Student: The target is a carboxypeptidase family protein from Nonlabens.

Target sequence: MKFSTLFVLTLTFLSLWRCASDVDDVEVNGVVLDGKTNLPVHNATINMECWYYGNSPDESYEGSVIKSVKTNRDGTYQLTFSKGAFLSFTINAYTYEDQDFGEYVNTEEVNLTTRLK

Starting binder sequence: QPFDEEMVETMRMIASEMVEVIRENGELTQKQFSAVHKRVRKKVPHVQPDLWHEIVFFMFMLYRKAVRKGGVTVEAVEEEFEKMLRENQ

The predicted pose of the binder on its target:
């Protein structure tokens, strides 16, 4: 009896936190490809803002951290953030349109594939 | 995916309060913008958490675009809001 009641409460609590809380130690592993050829886009600039709720879950972001990196020859990049719930980023690369992207952070490891026009 | 009516209605409330803060204070800082969301959240307790998180995401994207264009003015907020609605029809 008591074991079942505790189990249900535990699952409900975890569910709520997953929807409304930050993920710690976020690692973003991305690759940038040409949308027509699927070839890697080297030396593209990623400007990424990782937003976090902090002590304000379900109300608003408390703040953000902005980081930048350039893609490697194979089109890959990596960025890390100590915490976050959402990623807002732009990719700037010679000959491509400037584009804005958004991605939720649901896990510590965020794997992104972005195709440029 | 078009924004649904509830989402647009709530985003319009946020945009309206942003404009009020700008007119009253001459600016809208990120802290003031977060306070707008906290006030509107209390006015719309019926909005589900997942929808609210999407609203916050898009409105922060709007705020950052306005900052990149040289400042968060009434004109910038209104322009970026209408653009966002058109692009998500």
């Amino acid at each position: 009896m008591k074991f079942s009641t505790l189990f249900v409460l535990t699952l409900t609590f975890l569910s709520l936190w997953r929807c409304a809380s930050d993920v710690d130690d976020v690692e973003v592993n991305g690759v940038v490809l040409d949308g027509k050829t699927n070839l890697p886009v080297h030396n593209a600039t990623i400007n990424m803002e990782c937003w976090y709720y902090g002590n304000s879950p379900d109300e608003s972001y408390e703040g953000s951290v902005i980081k930048s990196v350039k893609t490697n020859r194979d089109g890959t990049y990596q960025l890390t953030f100590s915490k976050g719930a959402f990623l807002s980023f732009t990719i700037n690369a010679y000959t491509y349109e400037d584009q804005d992207f958004g991605e939720y952070v649901n896990t510590e490891e965020v794997n992104l594939t972005t195709r440029l026009k | 995916q078009p924004f649904d009516e509830e989402m647009v209605e709530t985003m319009r409330m946020i945009a309206s309060e942003m404009v009020e803060v700008i007119r009253e204070n001459g600016e809208l800082t990120q802290k003031q913008f977060s306070a707008v969301h906290k006030r509107v959240r209390k006015k719309v307790p019926h909005v589900q958490p997942d929808l609210w998180h999407e609203i916050v995401f898009f409105m922060f994207m709007l705020y950052r675009k306005a900052v990149r264009k040289g400042g968060v003015t009434v004109e910038a907020v209104e322009e970026e809001f209408e653009k966002m609605l058109r692009e998500n029809q």

Tutor: Every structure and binding effect we discuss is computed, not measured.

Student: Does binding get worse or better with the binder mutations D to P at position 50 and F to R at position 60?

Tutor: Worse, the prediction says. On binder helix 3, F60 lies against the target's W51 and Y61, while D50 only grazes its C19. The mutant has no reliable pose. A charge may sit badly among those rings, and proline may disturb the helix.

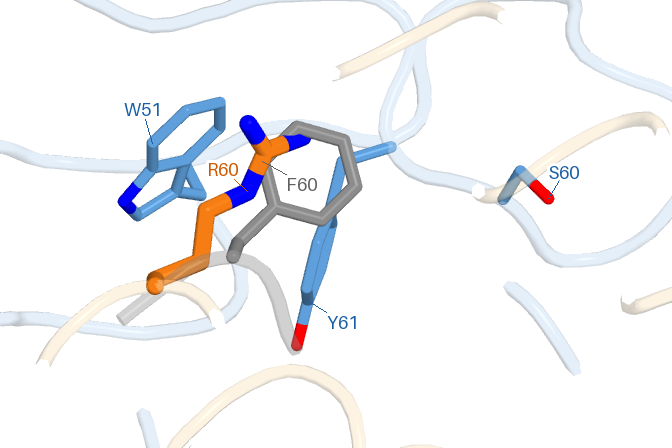
F to R at position 60 near target W51 and Y61, with the old side chain gray, the new one orange and target residues blue. The close-ups each come from a single predicted structure, whose polar contacts are dashed; the text goes by what most predictions agree on, which may be fewer bonds.

Student: Do V to L at position 56 and M to V at position 61 damage the interface?

Tutor: Yes, predicted binding suffers. V56 touches target Y61, and M61 reaches target S88 and D100. The mutant's placement is uncertain, but leucine may crowd the first site, or the shorter valine may fall short of the second.

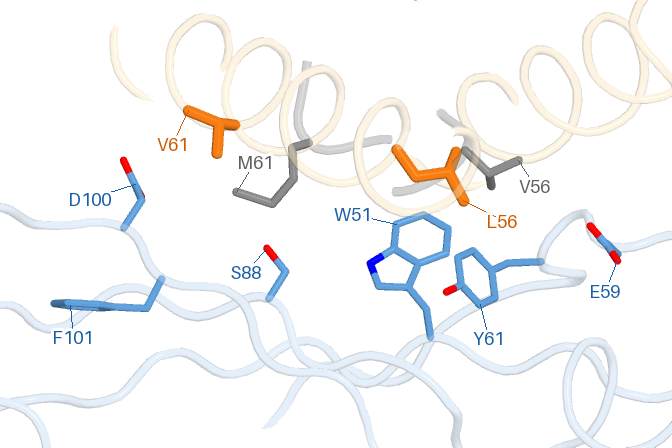
V to L at position 56 and M to V at position 61, near target Y61, S88 and D100.

Student: What is the expected outcome of R to K at position 68?

Tutor: Probably diminished binding. R68, on helix 3, forms a salt bridge with target D100. Lysine keeps the charge, yet no dependable pose emerges, which suggests that arginine's longer reach or broader hydrogen-bonding group matters.

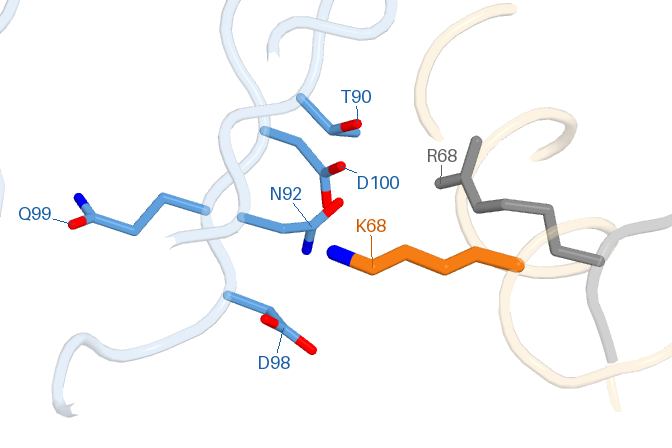
R to K at position 68, near target T90, D98 and D100.

Student: Is binding worse or better with R to E at position 41 and F to V at position 57?

Tutor: Worse, as modelled, and with no clear pose. R41, on helix 2, brushes target D58 and E59, which could repel a glutamate. F57 rests on target F86 and G102, a surface valine would cover less fully. Either could be responsible.

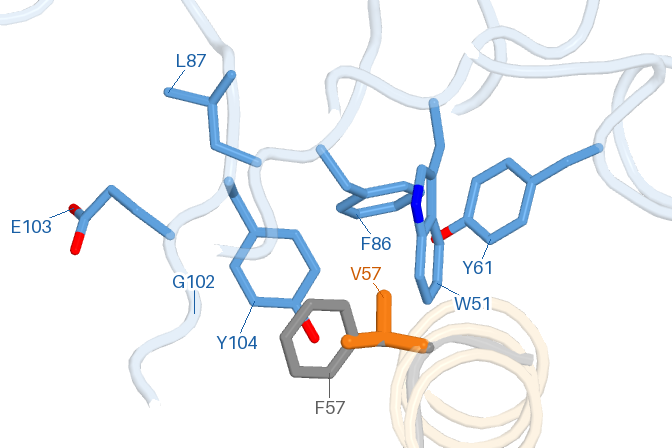
F to V at position 57, laid onto the earlier design's pose, near target F86 and G102.

Student: Is the interface harmed by Q to V at position 30, M to I at position 61 and R to M at position 68?

Tutor: Yes, binding is predicted to suffer. Q30 hardly meets target G63 and S64, whereas M61 and R68 both engage target D100. The new contacts are uncertain, but methionine cannot keep the salt bridge, and branched isoleucine may fit poorly.

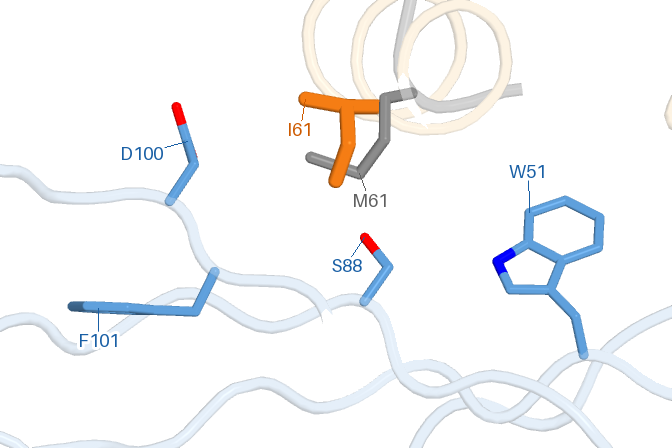
M to I at position 61, near target S88 and D100.

Student: What should I expect from H to Y at position 37 and K to Q at position 65?

Tutor: Expect weaker binding. H37 sits against target S60, and K65 against target D100. The mutant cannot be placed reliably. Tyrosine may be too bulky, or removing a positive charge beside the aspartate may be costly.

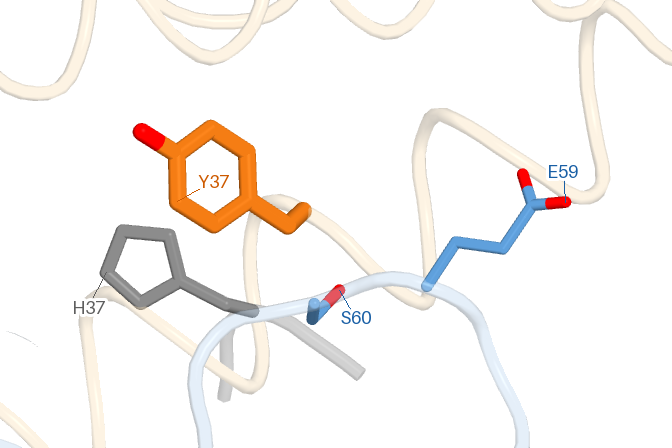
H to Y at position 37, near target E59 and S60.

Student: Does binding get worse or better with H to L at position 37 and F to R at position 60?

Tutor: Worse, by prediction, with the pose unresolved. The histidine against target S60 goes, and arginine again replaces the ring against target W51 and Y61. That casts suspicion on R60, though neither mutant tests it alone.

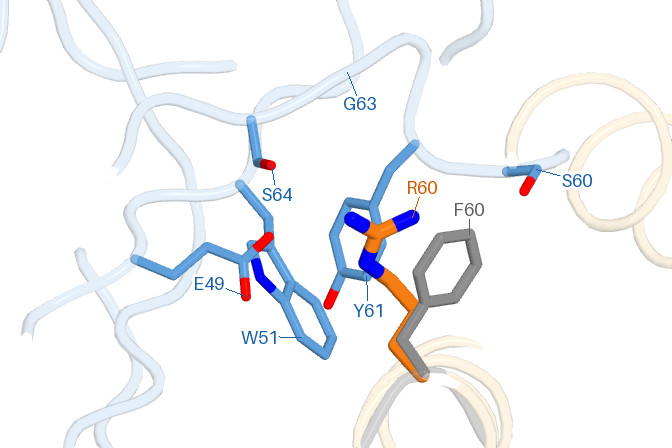
F to R at position 60, laid onto the earlier design's pose, near target W51 and Y61.

Student: Does H to R at position 53 damage the interface?

Tutor: No, predicted binding benefits greatly. H53, on helix 3, contacts target C19, A20 and Y53. Arginine keeps A20, lies along target Y104 and hydrogen-bonds to target N106, so its length and polar tip seem to suit this site. Elsewhere, binder K38 and R41 gain salt bridges to target E62 and D58, although binder R64 loses its packing against target E49. This mutant becomes the working design.

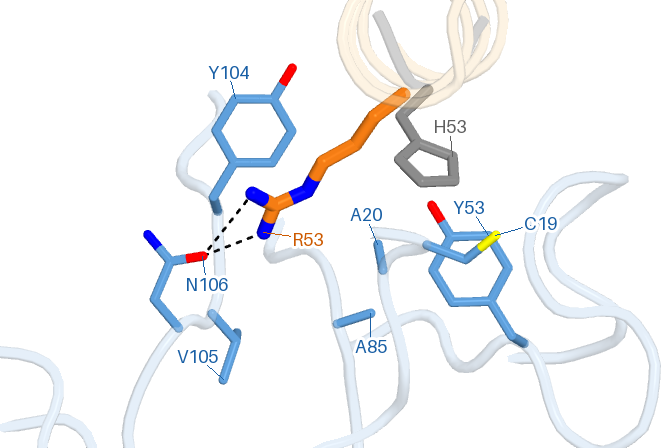
H to R at position 53, near target A20, Y104 and N106.

Student: What is the expected outcome of H to F at position 37, R to D at position 41 and F to S at position 60?

Tutor: Probably much weaker binding, with no trustworthy pose. R41 now holds target D58 through a salt bridge and a backbone hydrogen bond, and aspartate would likely repel it. Serine can scarcely cover target W51 and Y61, and the contact with target S60 may change too.

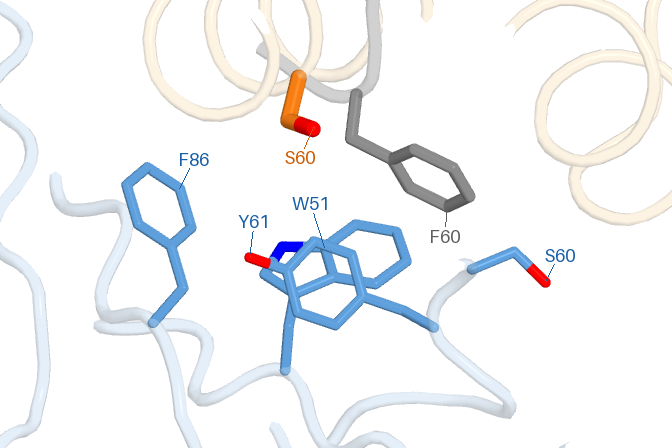
F to S at position 60, near target W51, Y61 and F86.

Student: Is binding worse or better with F to M at position 60?

Tutor: Far worse, as computed. Methionine still touches target W51 and Y61 and even adds F86, but binder K38 loses its salt bridge to target E62, and R41 its hydrogen bond to target D58. I infer that this aromatic patch needs a flat, rigid ring, and that hydrophobicity alone is insufficient.

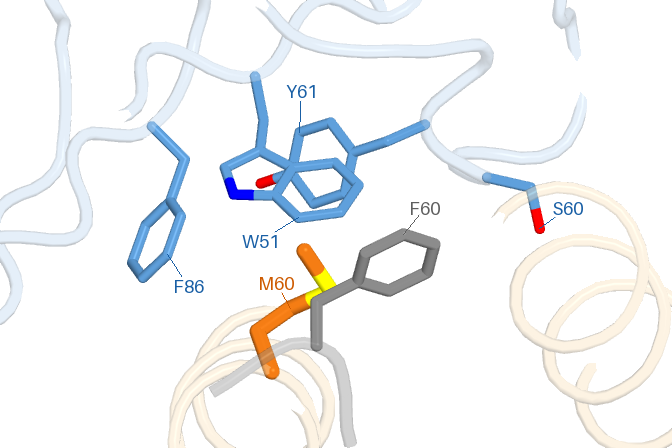
F to M at position 60, near target W51, Y61 and F86.

Student: Do P to A at position 49 and V to Q at position 56 hurt the interface?

Tutor: Yes, predicted binding suffers badly. P49 rests on target C19, whereas alanine merely skims target E59. Glutamine keeps valine's contact with target Y61 and adds hydrogen bonds to the backbone of E59 and Y61. However, binder S34 and H37 lose their hold on that same target loop.

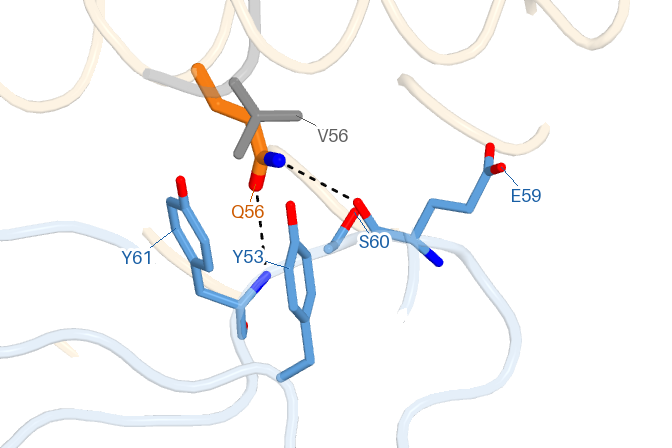
V to Q at position 56, near target E59, S60 and Y61.

Student: What is expected from V to Q at position 56 alone?

Tutor: Greatly diminished binding is predicted, so the drop does not require the alanine. The same hydrogen bonds form, while S34 again loses its bonds to target S60 and Y61, and H37 its contact with S60. Glutamine may be competing with helix 2 for the loop.

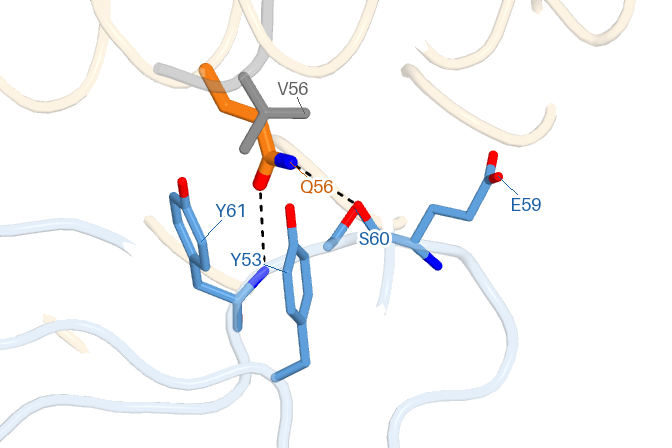
V to Q at position 56, beside target Y53, E59, S60 and Y61.

Student: Does binding get worse or better with R to K at position 41, F to I at position 57 and R to H at position 64?

Tutor: Much worse, the prediction suggests. R41 and R64 form salt bridges with target D58 and E49, while F57 spans target F86 and G102 through Y104. No convincing pose emerges, but each replacement is shorter and may miss those partners.

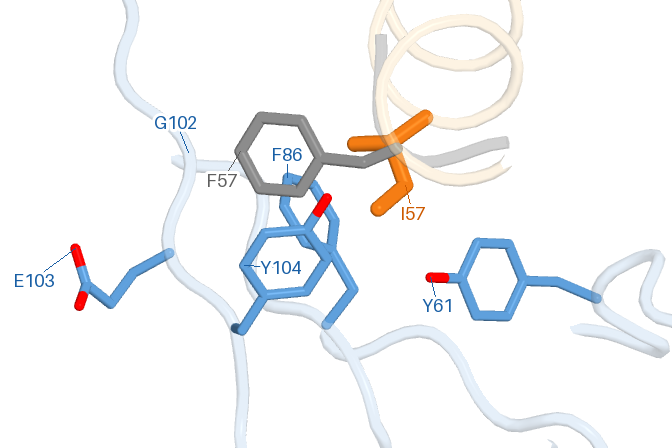
F to I at position 57, near target F86, G102 and Y104.

Student: Do Q to R at position 30 and V to Q at position 56 damage the interface?

Tutor: No, binding is predicted to benefit. On helix 2, R30 keeps glutamine's contact with target W51 and adds a salt bridge to target E49. Q56 lies against target Y61, as valine does, and binder R64 gains hydrogen bonds to target N47. Since Q56 alone fares so poorly, R30 appears to make the difference, perhaps by anchoring helix 2. Both mutations enter the working design.

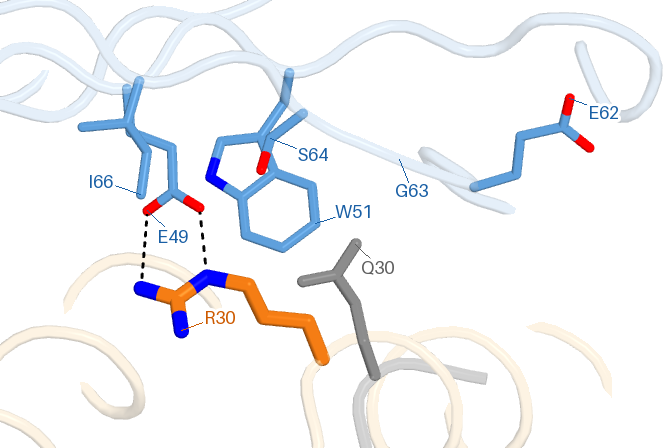
Q to R at position 30, near target E49 and W51.

Student: What is the expected outcome of E to T at position 54, Q to N at position 56 and F to L at position 57?

Tutor: Probably a steep loss of binding, with no settled pose. E54 only grazes target Y104. Shortening Q56 may weaken its contact with target Y61, and leucine lacks the ring that covers target F86, G102 and Y104. Their effects cannot be separated.

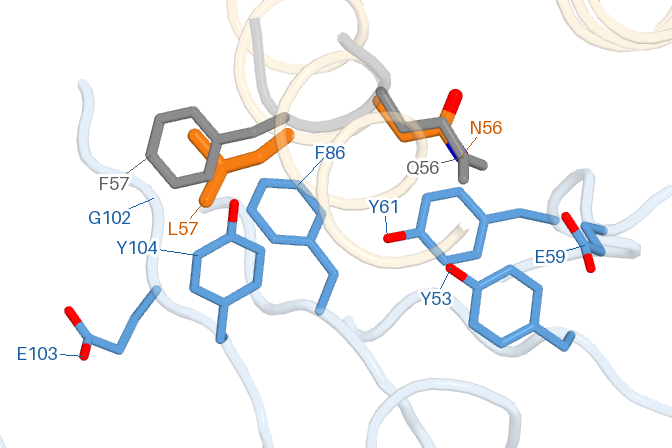
Q to N at position 56 and F to L at position 57, near target Y61, F86 and Y104.

Student: Is binding worse or better with S to V at position 34, Y to F at position 63 and V to R at position 67?

Tutor: Better, as modelled. V34 trades serine's hydrogen bond to the target's Y61 backbone for packing against Y61 and E62. On helix 3, Y63 and V67 have no steady partners, whereas F63 meets target W51 and R67 forms a salt bridge with target E49. Nonpolar groups against rings and a positive charge beside an acid could all help. The working design takes all three.

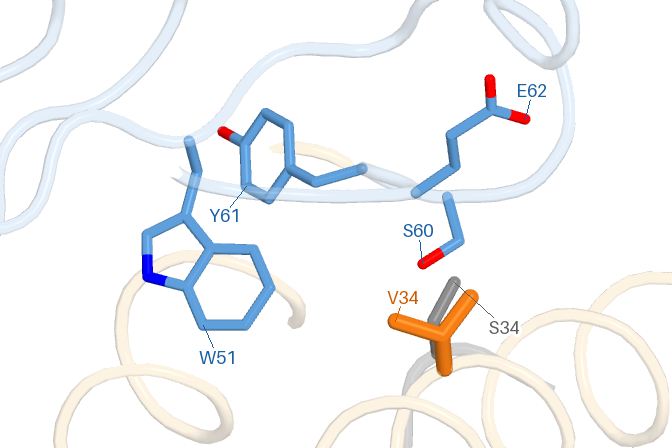
S to V at position 34, near target Y61 and E62.

Student: Is the interface damaged by R to Q at position 30, K to Y at position 38 and K to L at position 42?

Tutor: No, predicted binding holds about level. Q30 keeps target W51 but gives up E49 and S64. K38's contacts with target E59 and E62 give way to tyrosine against target P57 and D58, and L42 loses a faint touch on E59. Perhaps binder R67 now satisfies E49, or tyrosine compensates. The working design stays unchanged.

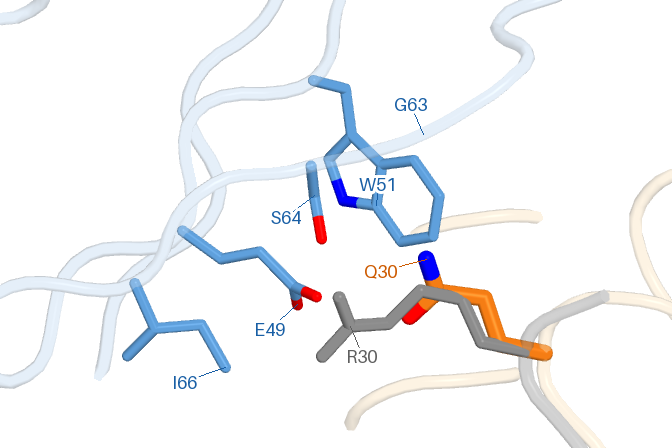
R to Q at position 30, near target E49, W51 and S64.

Student: What should I expect from M to F at position 61 and K to R at position 65?

Tutor: Expect much weaker binding. M61 nestles among target F86, S88, D100, F101 and G102, while phenylalanine retains only D100 and F101. R65 touches D100 just as lysine does, and binder K38 shifts its salt bridge from target E62 to D58. The rigid ring looks the likelier cause, though it is not tested alone.

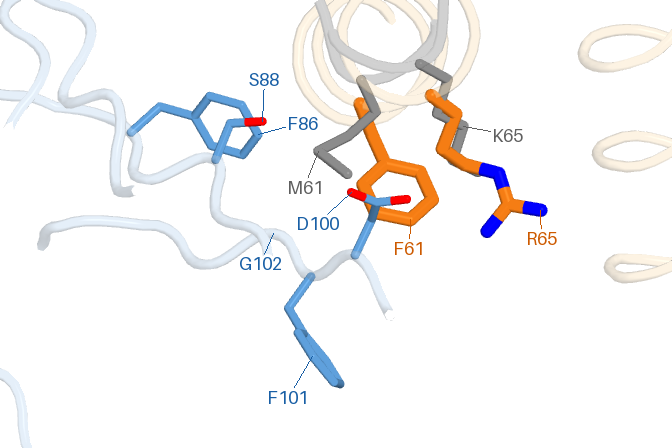
M to F at position 61 and K to R at position 65, near target F86, S88 and D100.

Student: Does binding get worse or better with E to A at position 54 and F to N at position 57?

Tutor: Worse, by prediction. Position 54 just brushes target Y104 either way. N57 keeps target F86 and hydrogen-bonds to target Y61, but loses G102 and Y104. The new bond apparently cannot replace the ring's broad coverage.

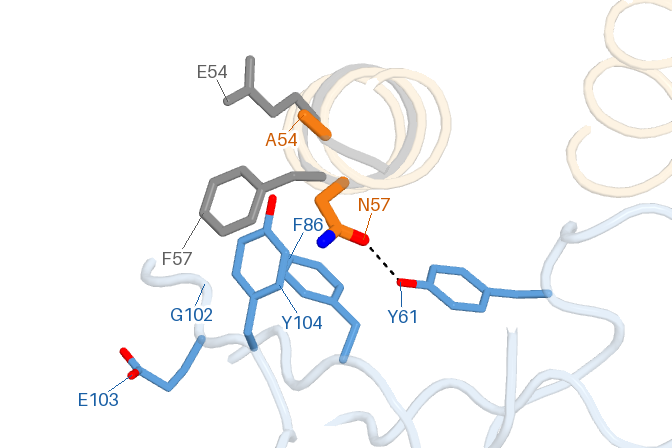
E to A at position 54 and F to N at position 57, near target Y61, F86 and Y104.

Student: Which design is best overall?

Tutor: The working design, carrying R30, V34, R53, Q56, F63 and R67. It has a confidently modelled interface and is predicted to bind far better than the start.

Its sequence is: QPFDEEMVETMRMIASEMVEVIRENGELTRKQFVAVHKRVRKKVPHVQPDLWREIQFFMFMLFRKARRKGGVTVEAVEEEFEKMLRENQ

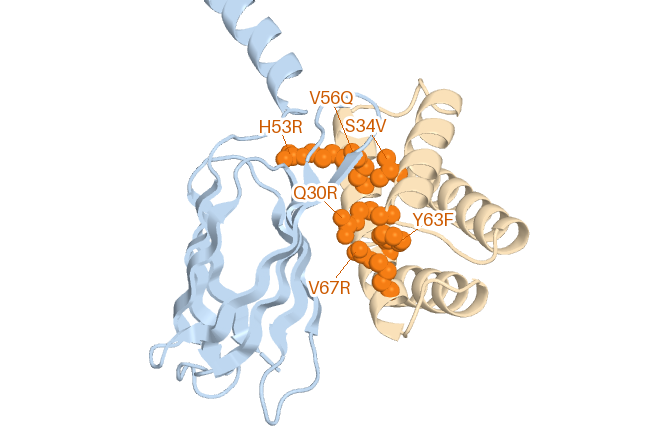
The final complex, with the target pale blue, the binder pale orange and side chains that differ from the start as orange spheres.

Student: So what does this target want from a binder?

Tutor: The predictions favor a hydrophobic core ringed by positive charges. Binder F57, F60 and flexible M61, joined by V34 and F63, cover the target's W51, Y61, F86 and their neighbors. Arginine at 53, the clearest single gain, reaches target Y104 and N106. Binder R30, R64 and R67 pair with target E49, K38 and R41 engage the acidic stretch from target D58 to E62, and R68 pairs with target D98 and D100.

They disfavor replacing the ring at 60 or shortening R68 to lysine. Mutants that alter F57 or M61, or put an acid at 41, also fare worse, though always alongside other mutations. Glutamine at 56 depends on its context, so avoid adding hydrogen bonds without checking which contacts they displace.